An arginine juts from a helix of the target, a DUF3168 domain-containing protein from Bacteroides thetaiotaomicron, and faces the light chain of the binder, an antibody Fv. Every structure and outcome described here is computed, and none has been confirmed by measurement.

Target sequence: MSHYEASKEIRGVLLDDASIMEAVGDNVFPLVADEGTEGDYITLQRDGFIQDTTKMGVARRDPYVYVCVVSADSQRSQDIAGLVVKALEGRYTDPEMEIRLEDDTEEYEAGKYIQVMKFLVRL

Starting design: VH: QVQLVQSGAEVKKPGASVKVSCKASGYTFTLHALHWVRQAPGQGLEWMGRIFPENGYTKYAPRLQDRVTMTRDTSTSTVYMELSSLRSEDTAVYYCARARYNMINYWGQGTTVTVSS VL: DVVMTQSPLSLPVTLGQPASISCKSSQSLDDKLGLRKFNWFQQRPGQSPRRLIYEVSNRDSGVPDRFSGSGSGTDFTLKISRVEAEDVGVYYCMQSDKSPFTFGQGTRLEIK

Computed backbone of the complex, before any changes:
């Protein structure tokens, strides 16, 4: 799997998670939410990677995927972020990957609370 | 092997309800949503909704949401679809289907429901 | 709702000849990050549907290489390079990007 596909796989994992779907439904979007979206939502963005290099050249690139939970309610944003971490962290076999939370921050913008989670996808 | 085995054919009168079962095997039941899709005689396919077996969360097609209920029994790896207030236009083959990433990849054998007065 | 419009609805074809089925969506199904929830299904007479193509262009396991899918945005195509007798049936496109999920009307492929 190419590191360019990490956001696609993470979105798939979230869309298959029962707790995430109960919390936000299909409101899981690449980059920006669809216009007119109501309720809480999640956005995804790949940004950056860690590169592992060998004598034969680049061995792999392990991308970062930022997952953002957006809610008008601060506690709700934190609760959904917890569900995201629980849904994503772990080792997978199809595709083969490992996902770890490396950092998170909270932001407030335009009346919304945003939980920004930085995940490393090890390929 | 993934298998979805559905309950047998049903004949119902208008105004009644029908409950169709779908028993899943060959995979971890709680990891994938199950969808229901129906096909009226000589017609195309209509998505009815889905259920997430882990917690029972459902999402229904808006046209059917007032009449459809989906449930599951994790101890038997079985999903149920109940359609109430049946009309003749509900005559169809009802399929359960498993999805990954909301993309259906396995179908049950279908259950014929006939609604006639 | 996203409307999926197939053409043609009836497709008589000579054995060994190519066939092409079009599916148009009323809204773009492009996903900037690549998860395109657009699939093709085949329903042989008297059988349940079977997935042929997932994510626009990926053949499912056991699907012959004479089947191929392509497209982007609102325009998608299923091609059969050389039609065989076993290909008779109805072909459906489906989108599962925007709820409610919707199918095309179906294209009936027949040998003439």
């Amino acid at each position: 799997m190419s590191h360019y596909e990490a956001s696609k796989e993470i979105r798939g994992v979230l869309l298959d998670d029962a707790s995430i779907m109960e919390a936000v439904g299909d409101n899981v979007f690449p980059l920006v939410a669809d216009e007119g979206t109501e309720g809480d939502y999640i956005t995804l963005q790949r940004d950056g990677f860690i590169q592992d290099t060998t004598k034969m050249g680049v061995a792999r690139r392990d991308p970062y995927v930022y997952v953002c939970v957006v809610s008008a309610d601060s506690q709700r944003s934190q609760d959904i972020a917890g569900l995201v971490v629980k849904a994503l962290e772990g080792r997978y076999t199809d595709p083969e990957m490992e996902i770890r939370l490396e950092d998170d921050t909270e932001e407030y913008e335009a009346g919304k609370y945003i939980q920004v989670m930085k995940f490393l996808v090890r390929l | 092997q993934v298998q979805l085995v559905q309950s047998g054919a049903e004949v119902k009168k208008p105004g009644a309800s029908v409950k169709v079962s779908c028993k899943a095997s060959g995979y971890t039941f709680t990891l994938h949503a199950l969808h229901w899709v129906r096909q009226a005689p000589g017609q195309g396919l209509e998505w009815m909704g889905r259920i997430f077996p882990e917690n029972g969360y459902t999402k229904y097609a808006p046209r059917l949401q007032d009449r459809v209920t989906m449930t599951r029994d994790t101890s038997t790896s079985t999903v149920y679809m109940e359609l109430s207030s049946l009309r003749s236009e509900d005559t169809a083959v009802y399929y359960c289907a498993r999805a990954r990433y909301n993309m259906i990849n396995y179908w049950g054998q279908g259950t014929t429901v006939t609604v006639s007065s | 709702d996203v409307v999926m419009t197939q053409s043609p609805l009836s497709l008589p074809v000579t054995l060994g000849q190519p066939a092409s089925i079009s599916c148009k969506s009323s809204q773009s199904l492009d996903d900037k990050l690549g998860l395109r929830k657009f699939n093709w299904f085949q329903q042989r007479p008297g059988q349940s549907p079977r997935r042929l193509i997932y994510e626009v262009s990926n053949r499912d396991s056991g699907v012959p290489d004479r089947f191929s899918g392509s497209g982007s945005g609102t325009d998608f195509t299923l091609k059969i390079s050389r039609v065989e007798a076993e290909d008779v049936g109805v072909y459906y496109c489906m989108q599962s990007d925007k709820s409610p999920f919707t199918f095309g009307q179906g294209t009936r492929l027949e040998i003439k």

Residues are numbered sequentially along each chain. Binder residues are marked heavy-chain or light-chain, and the arginine is target R11. At the start it forms salt bridges with light-chain D31 and D97, while the heavy-chain loops cover the helical stretch from target E9 to E22 and reach target D26 and D94. This design is the first running best.

Does the heavy-chain F52→W/Y57→H variant still hold onto the target as well as before?

Prediction: No, it holds on less well. In CDR-H2, heavy-chain F52 rests against target D16, A18 and M21, and heavy-chain Y57 against target M21 and E22. The variant cannot be placed reliably, so its contacts are unknown. Tryptophan may be too bulky, or histidine may cover the methionine poorly, but their effects cannot be separated.

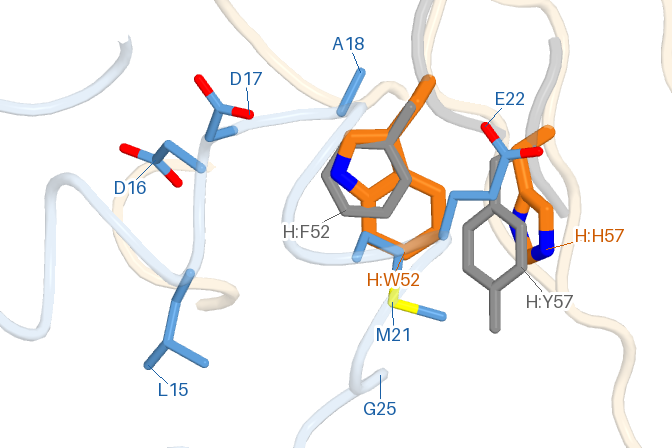
Heavy-chain F52→W/Y57→H near target D16, A18, M21 and E22, with old side chains gray, new ones orange and target residues blue. In every panel, a dashed line is a polar contact in that particular model; the text goes by what most predictions agree on, which may be fewer bonds.

If light-chain E55→Y/F101→Y were made, would binding to the target suffer?

Prediction: Yes, binding would suffer. Light-chain E55 forms a salt bridge with target K8, whereas light-chain F101 only grazes target D26. No dependable pose emerges for the variant. Tyrosine cannot replace the negative charge that pairs with the lysine, which is a plausible cause, though either change could contribute.

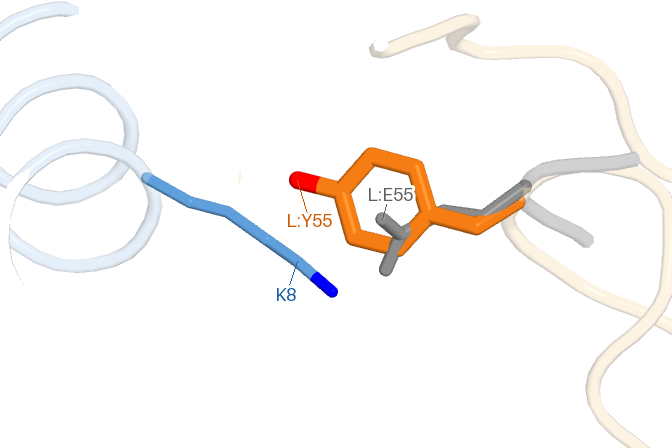
Light-chain E55→Y beside target K8.

Suppose a colleague expects heavy-chain F52→Y to bind more poorly than the running best. Would you agree?

Prediction: It binds far more strongly, and becomes the running best. The ring still lies against target A18 and M21, and the residue now makes a hydrogen bond to the backbone of target L15. Tyrosine is phenylalanine with an added hydroxyl, so the gain probably comes from adding a polar anchor while keeping the aromatic packing.

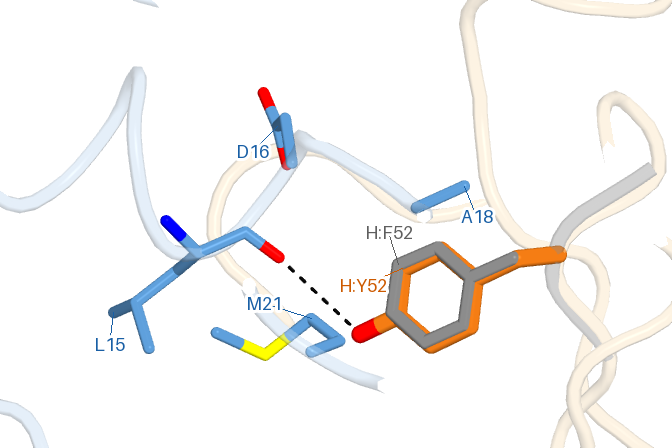
Heavy-chain F52→Y among target L15, D16, A18 and M21.

Would the heavy-chain Y57→I/N102→S variant bind the target less well than the running best?

Prediction: Yes, far less well. Heavy-chain Y57 covers target M21 and E22, and heavy-chain N102, in CDR-H3, hydrogen-bonds to target D26. Isoleucine lacks the broad ring, and serine has a shorter reach than asparagine. Either loss could matter, and the modelled complex is too uncertain to say more.

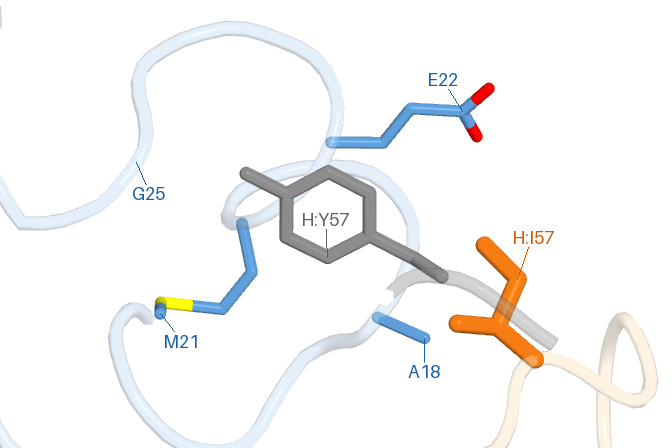
Heavy-chain Y57→I near target A18, M21, E22 and G25.

Is the heavy-chain N55→V variant worse at binding than the running best?

Prediction: Yes, much worse. Heavy-chain N55 sits against target A18 and hydrogen-bonds both to its backbone and to target E22. Valine is similar in size, but its side chain cannot make hydrogen bonds. Although the variant's placement is unresolved, this single change suggests that the amide is important.

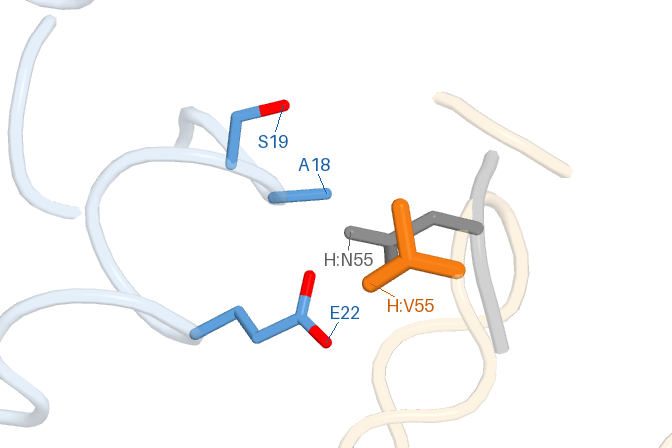
Heavy-chain N55→V beside target A18, S19 and E22.

Does the light-chain G34→R/S99→L variant bind the target more tightly than the running best?

Prediction: No, binding is far weaker. Light-chain G34 in CDR-L1 just brushes target K8, and light-chain S99 in CDR-L3 just brushes target D26. Both replacements add bulk, and arginine brings positive charge near a lysine. Crowding or repulsion is possible, but there is no trustworthy pose to check.

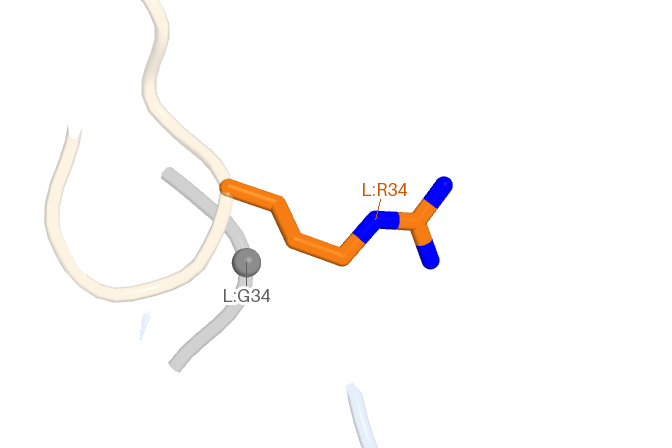
Light-chain G34→R, with no target residue close enough to draw.

Does the light-chain K32→Y/S99→T variant keep as good a hold on the target as before?

Prediction: Yes, and a better one, so both changes join the running best. Light-chain K32 leans on target L31, and the tyrosine extends that contact to target P30. Light-chain T99, like the serine, only skims target D26. Elsewhere, heavy-chain R100 gains a salt bridge with target E9. An aromatic ring suits a proline and leucine surface, but neither change can take the credit alone.

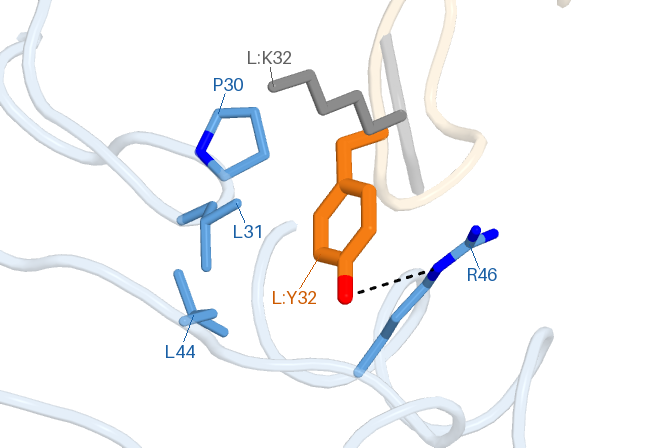
Light-chain K32→Y near target P30, L31, L44 and R46.

If light-chain G34→S were made, would binding suffer?

Prediction: Yes, it would suffer greatly. The glycine makes only faint contact with target Y4 and K8, and the serine variant has no reliable placement, so contacts do not explain the loss. Glycine allows unusual backbone shapes, and serine may shift the loop in this design, but that is conjecture.

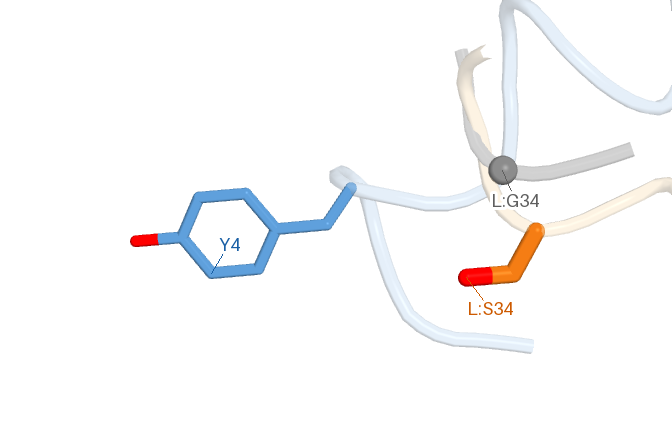
Light-chain G34→S beside target Y4.

A colleague thinks the heavy-chain Y52→V/light-chain D31→T variant binds more poorly than the running best. Is that so?

Prediction: Yes, it binds far more poorly. Heavy-chain Y52 bonds to the backbone of target L15 and lies against target D16, A18 and M21, while light-chain D31 pairs with target R11. Valine has neither ring nor hydroxyl, and threonine has no charge. The new arrangement is uncertain, but each chain probably loses an anchor.

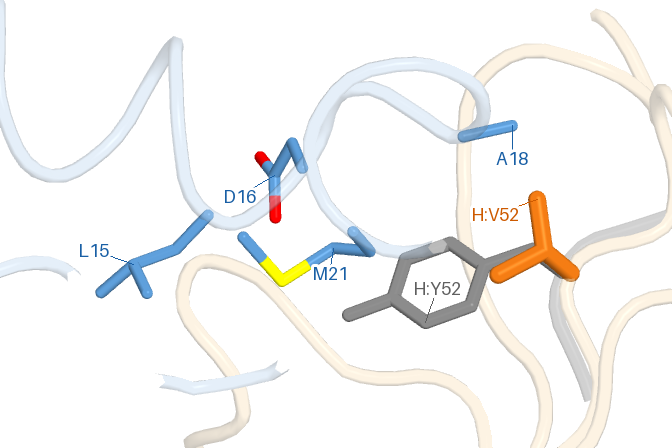
Heavy-chain Y52→V laid onto the earlier design's pose, near target L15, D16, A18 and M21.

Would the heavy-chain E54→Y/light-chain L33→I variant bind less well than the running best?

Prediction: Yes, much less well. Heavy-chain E54 hardly meets target A18, whereas light-chain L33 nestles against target S7, P30 and R46. Isoleucine branches closer to the backbone than leucine and may fit that space badly. With no settled pose, however, the added tyrosine cannot be ruled out.

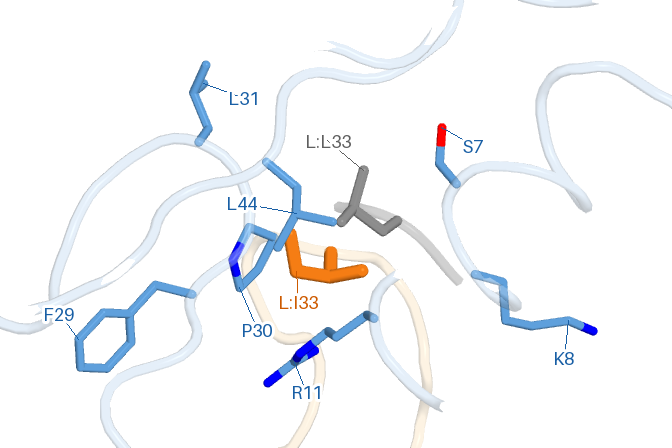
Light-chain L33→I laid onto the earlier design's pose, near target S7, K8, R11 and P30.

Is the heavy-chain Y52→K variant worse at binding than the running best?

Prediction: Yes, far worse. The change removes the tyrosine that bonds to the backbone of target L15 and covers target D16, A18 and M21. Lysine might seem a partner for the aspartate, but no credible pose supports that pairing. A flexible, charged chain is probably a poor substitute for a flat ring here.

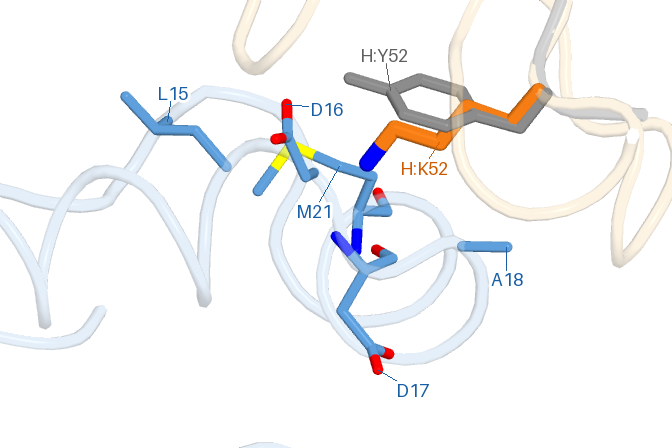
Heavy-chain Y52→K laid onto the earlier design's pose, among target L15, D16, D17, A18 and M21.

Does the heavy-chain L31→N/light-chain R36→N variant bind more tightly than the running best?

Prediction: Yes, it binds more tightly, and both changes are carried forward. Heavy-chain position 31, in CDR-H1, only grazes target D16 before and after, and light-chain position 36 has no consistent target contact in either form. Light-chain L33 does gain packing against target R11. The benefit may be indirect, perhaps through loop shape, since the changed residues' own contacts do not account for it.

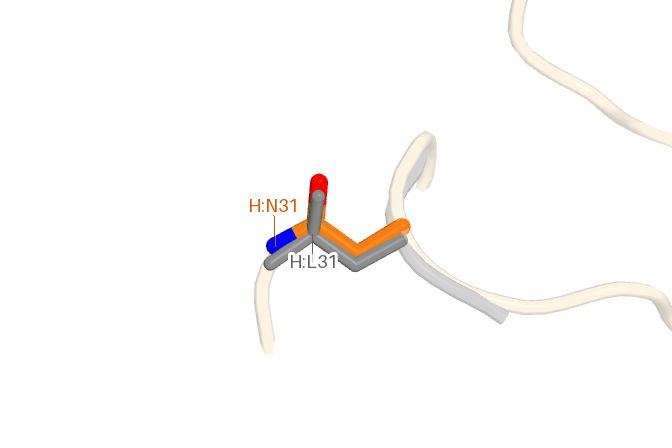
Heavy-chain L31→N, with no target residue near enough to draw.

Does the heavy-chain Y52→I variant still hold onto the target as well as before?

Prediction: No, it holds on far less well. Isoleucine is hydrophobic, but its side chain cannot bond to the backbone of target L15 or offer a flat face to target D16, A18 and M21. Its own contacts cannot be established. The result suggests that nonpolar bulk alone is not enough at this position.

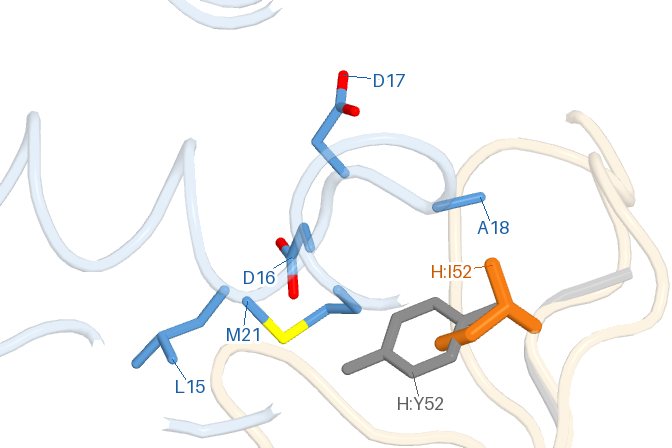
Heavy-chain Y52→I laid onto the earlier design's pose, beside target L15, D16, A18 and M21.

If light-chain K37→L were made, would binding to the target suffer?

Prediction: No, binding would improve, and this design becomes the running best. Light-chain K37 rests on target L15 but puts a positive charge close to target R11. Leucine touches both only lightly. Some packing is lost as well, between light-chain Y32 and target P30, and between light-chain L33 and target R11 and L44. Relief of charge repulsion probably outweighs those losses.

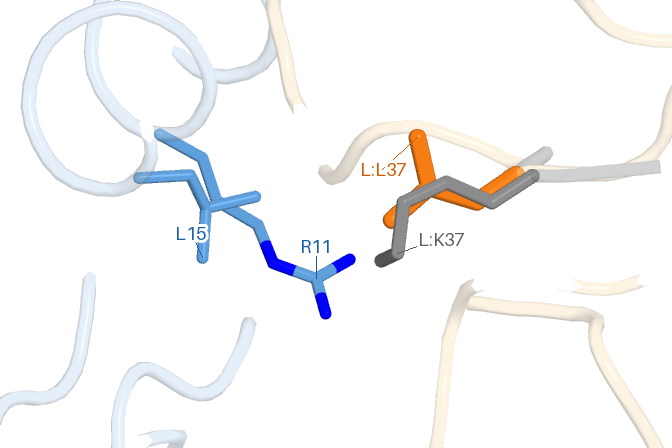
Light-chain K37→L beside target R11 and L15.

Is it true, as a colleague suggests, that the light-chain G34→E variant binds more poorly than the running best?

Prediction: No, binding is comparable, and the running best keeps its glycine. That glycine skims target K8, R11 and P30, while glutamate makes no lasting contact. Glycine is therefore not strictly required. The contacts do not explain why glutamate is tolerated when serine is not, though the surrounding loop differs between the two designs.

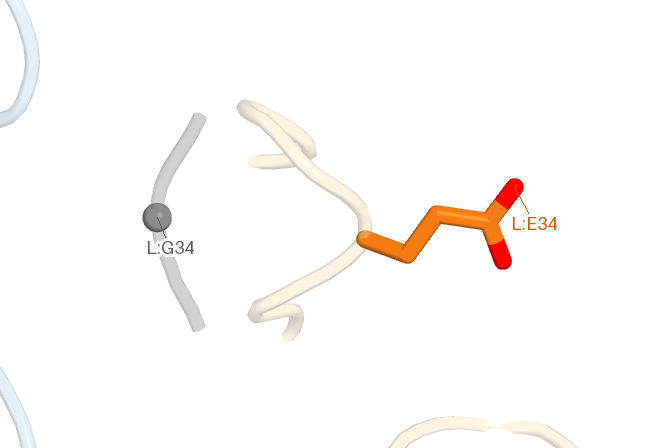
Light-chain G34→E, with the old binder laid onto the new pose and no target residue close enough to draw.

Would the light-chain T99→R variant bind the target less well than the running best?

Prediction: Yes, less well, so threonine stays. Light-chain T99 scarcely reaches target D26, whereas arginine lies against it and forms a salt bridge. These added contacts do not explain the decline. Target D26 already pairs with heavy-chain R50, so another arginine may gain too little to repay the cost of immobilizing it and stripping away its water.

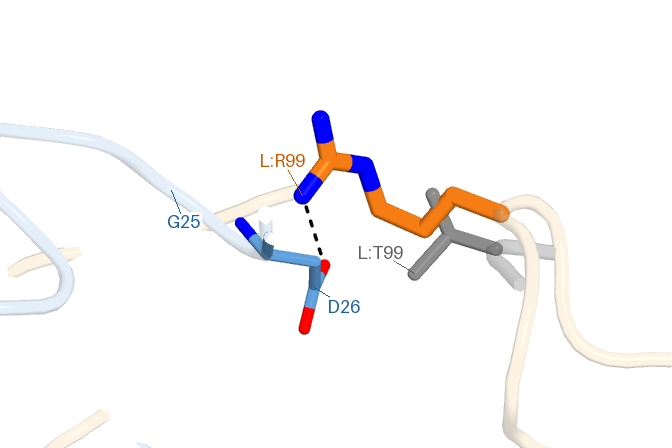
Light-chain T99→R near target G25 and D26.

The best design overall carries heavy-chain L31→N/F52→Y and light-chain K32→Y/R36→N/K37→L/S99→T, and is predicted to bind far better than the start.

Final design: VH: QVQLVQSGAEVKKPGASVKVSCKASGYTFTNHALHWVRQAPGQGLEWMGRIYPENGYTKYAPRLQDRVTMTRDTSTSTVYMELSSLRSEDTAVYYCARARYNMINYWGQGTTVTVSS VL: DVVMTQSPLSLPVTLGQPASISCKSSQSLDDYLGLNLFNWFQQRPGQSPRRLIYEVSNRDSGVPDRFSGSGSGTDFTLKISRVEAEDVGVYYCMQSDKTPFTFGQGTRLEIK

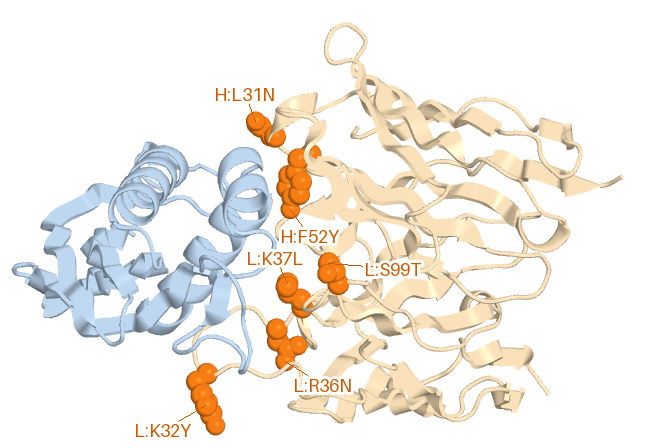
The whole final complex, with the target pale blue, the binder pale orange and side chains that differ from the start as orange spheres.

On the heavy chain, the predictions favor aromatic packing combined with hydrogen bonds. The clearest preferences are tyrosine at heavy-chain position 52, reaching the backbone of target L15, and asparagine at heavy-chain position 55, bonding to target A18 and E22. Heavy-chain Y57 covers target M21, though it is only ever changed alongside another residue. Heavy-chain R50, R100 and Y101, never varied, engage target D26, D94, and E9 with D16, respectively.

On the light chain, the predictions favor acidic or neutral side chains facing the target's basic helix. Light-chain D31 and D97 pair with target R11, light-chain E55 pairs with target K8, and leucine is preferred to lysine at light-chain position 37. Light-chain Y32 and L33 are worth keeping, on the evidence of paired changes, and light-chain K98 adds a salt bridge to target D34.

The changes to avoid are aliphatic residues or lysine at heavy-chain position 52, valine at heavy-chain position 55, positive charge beside target R11, serine at light-chain position 34 and arginine at light-chain position 99. In these predictions, removing a repulsive charge can be worth more than adding a salt bridge.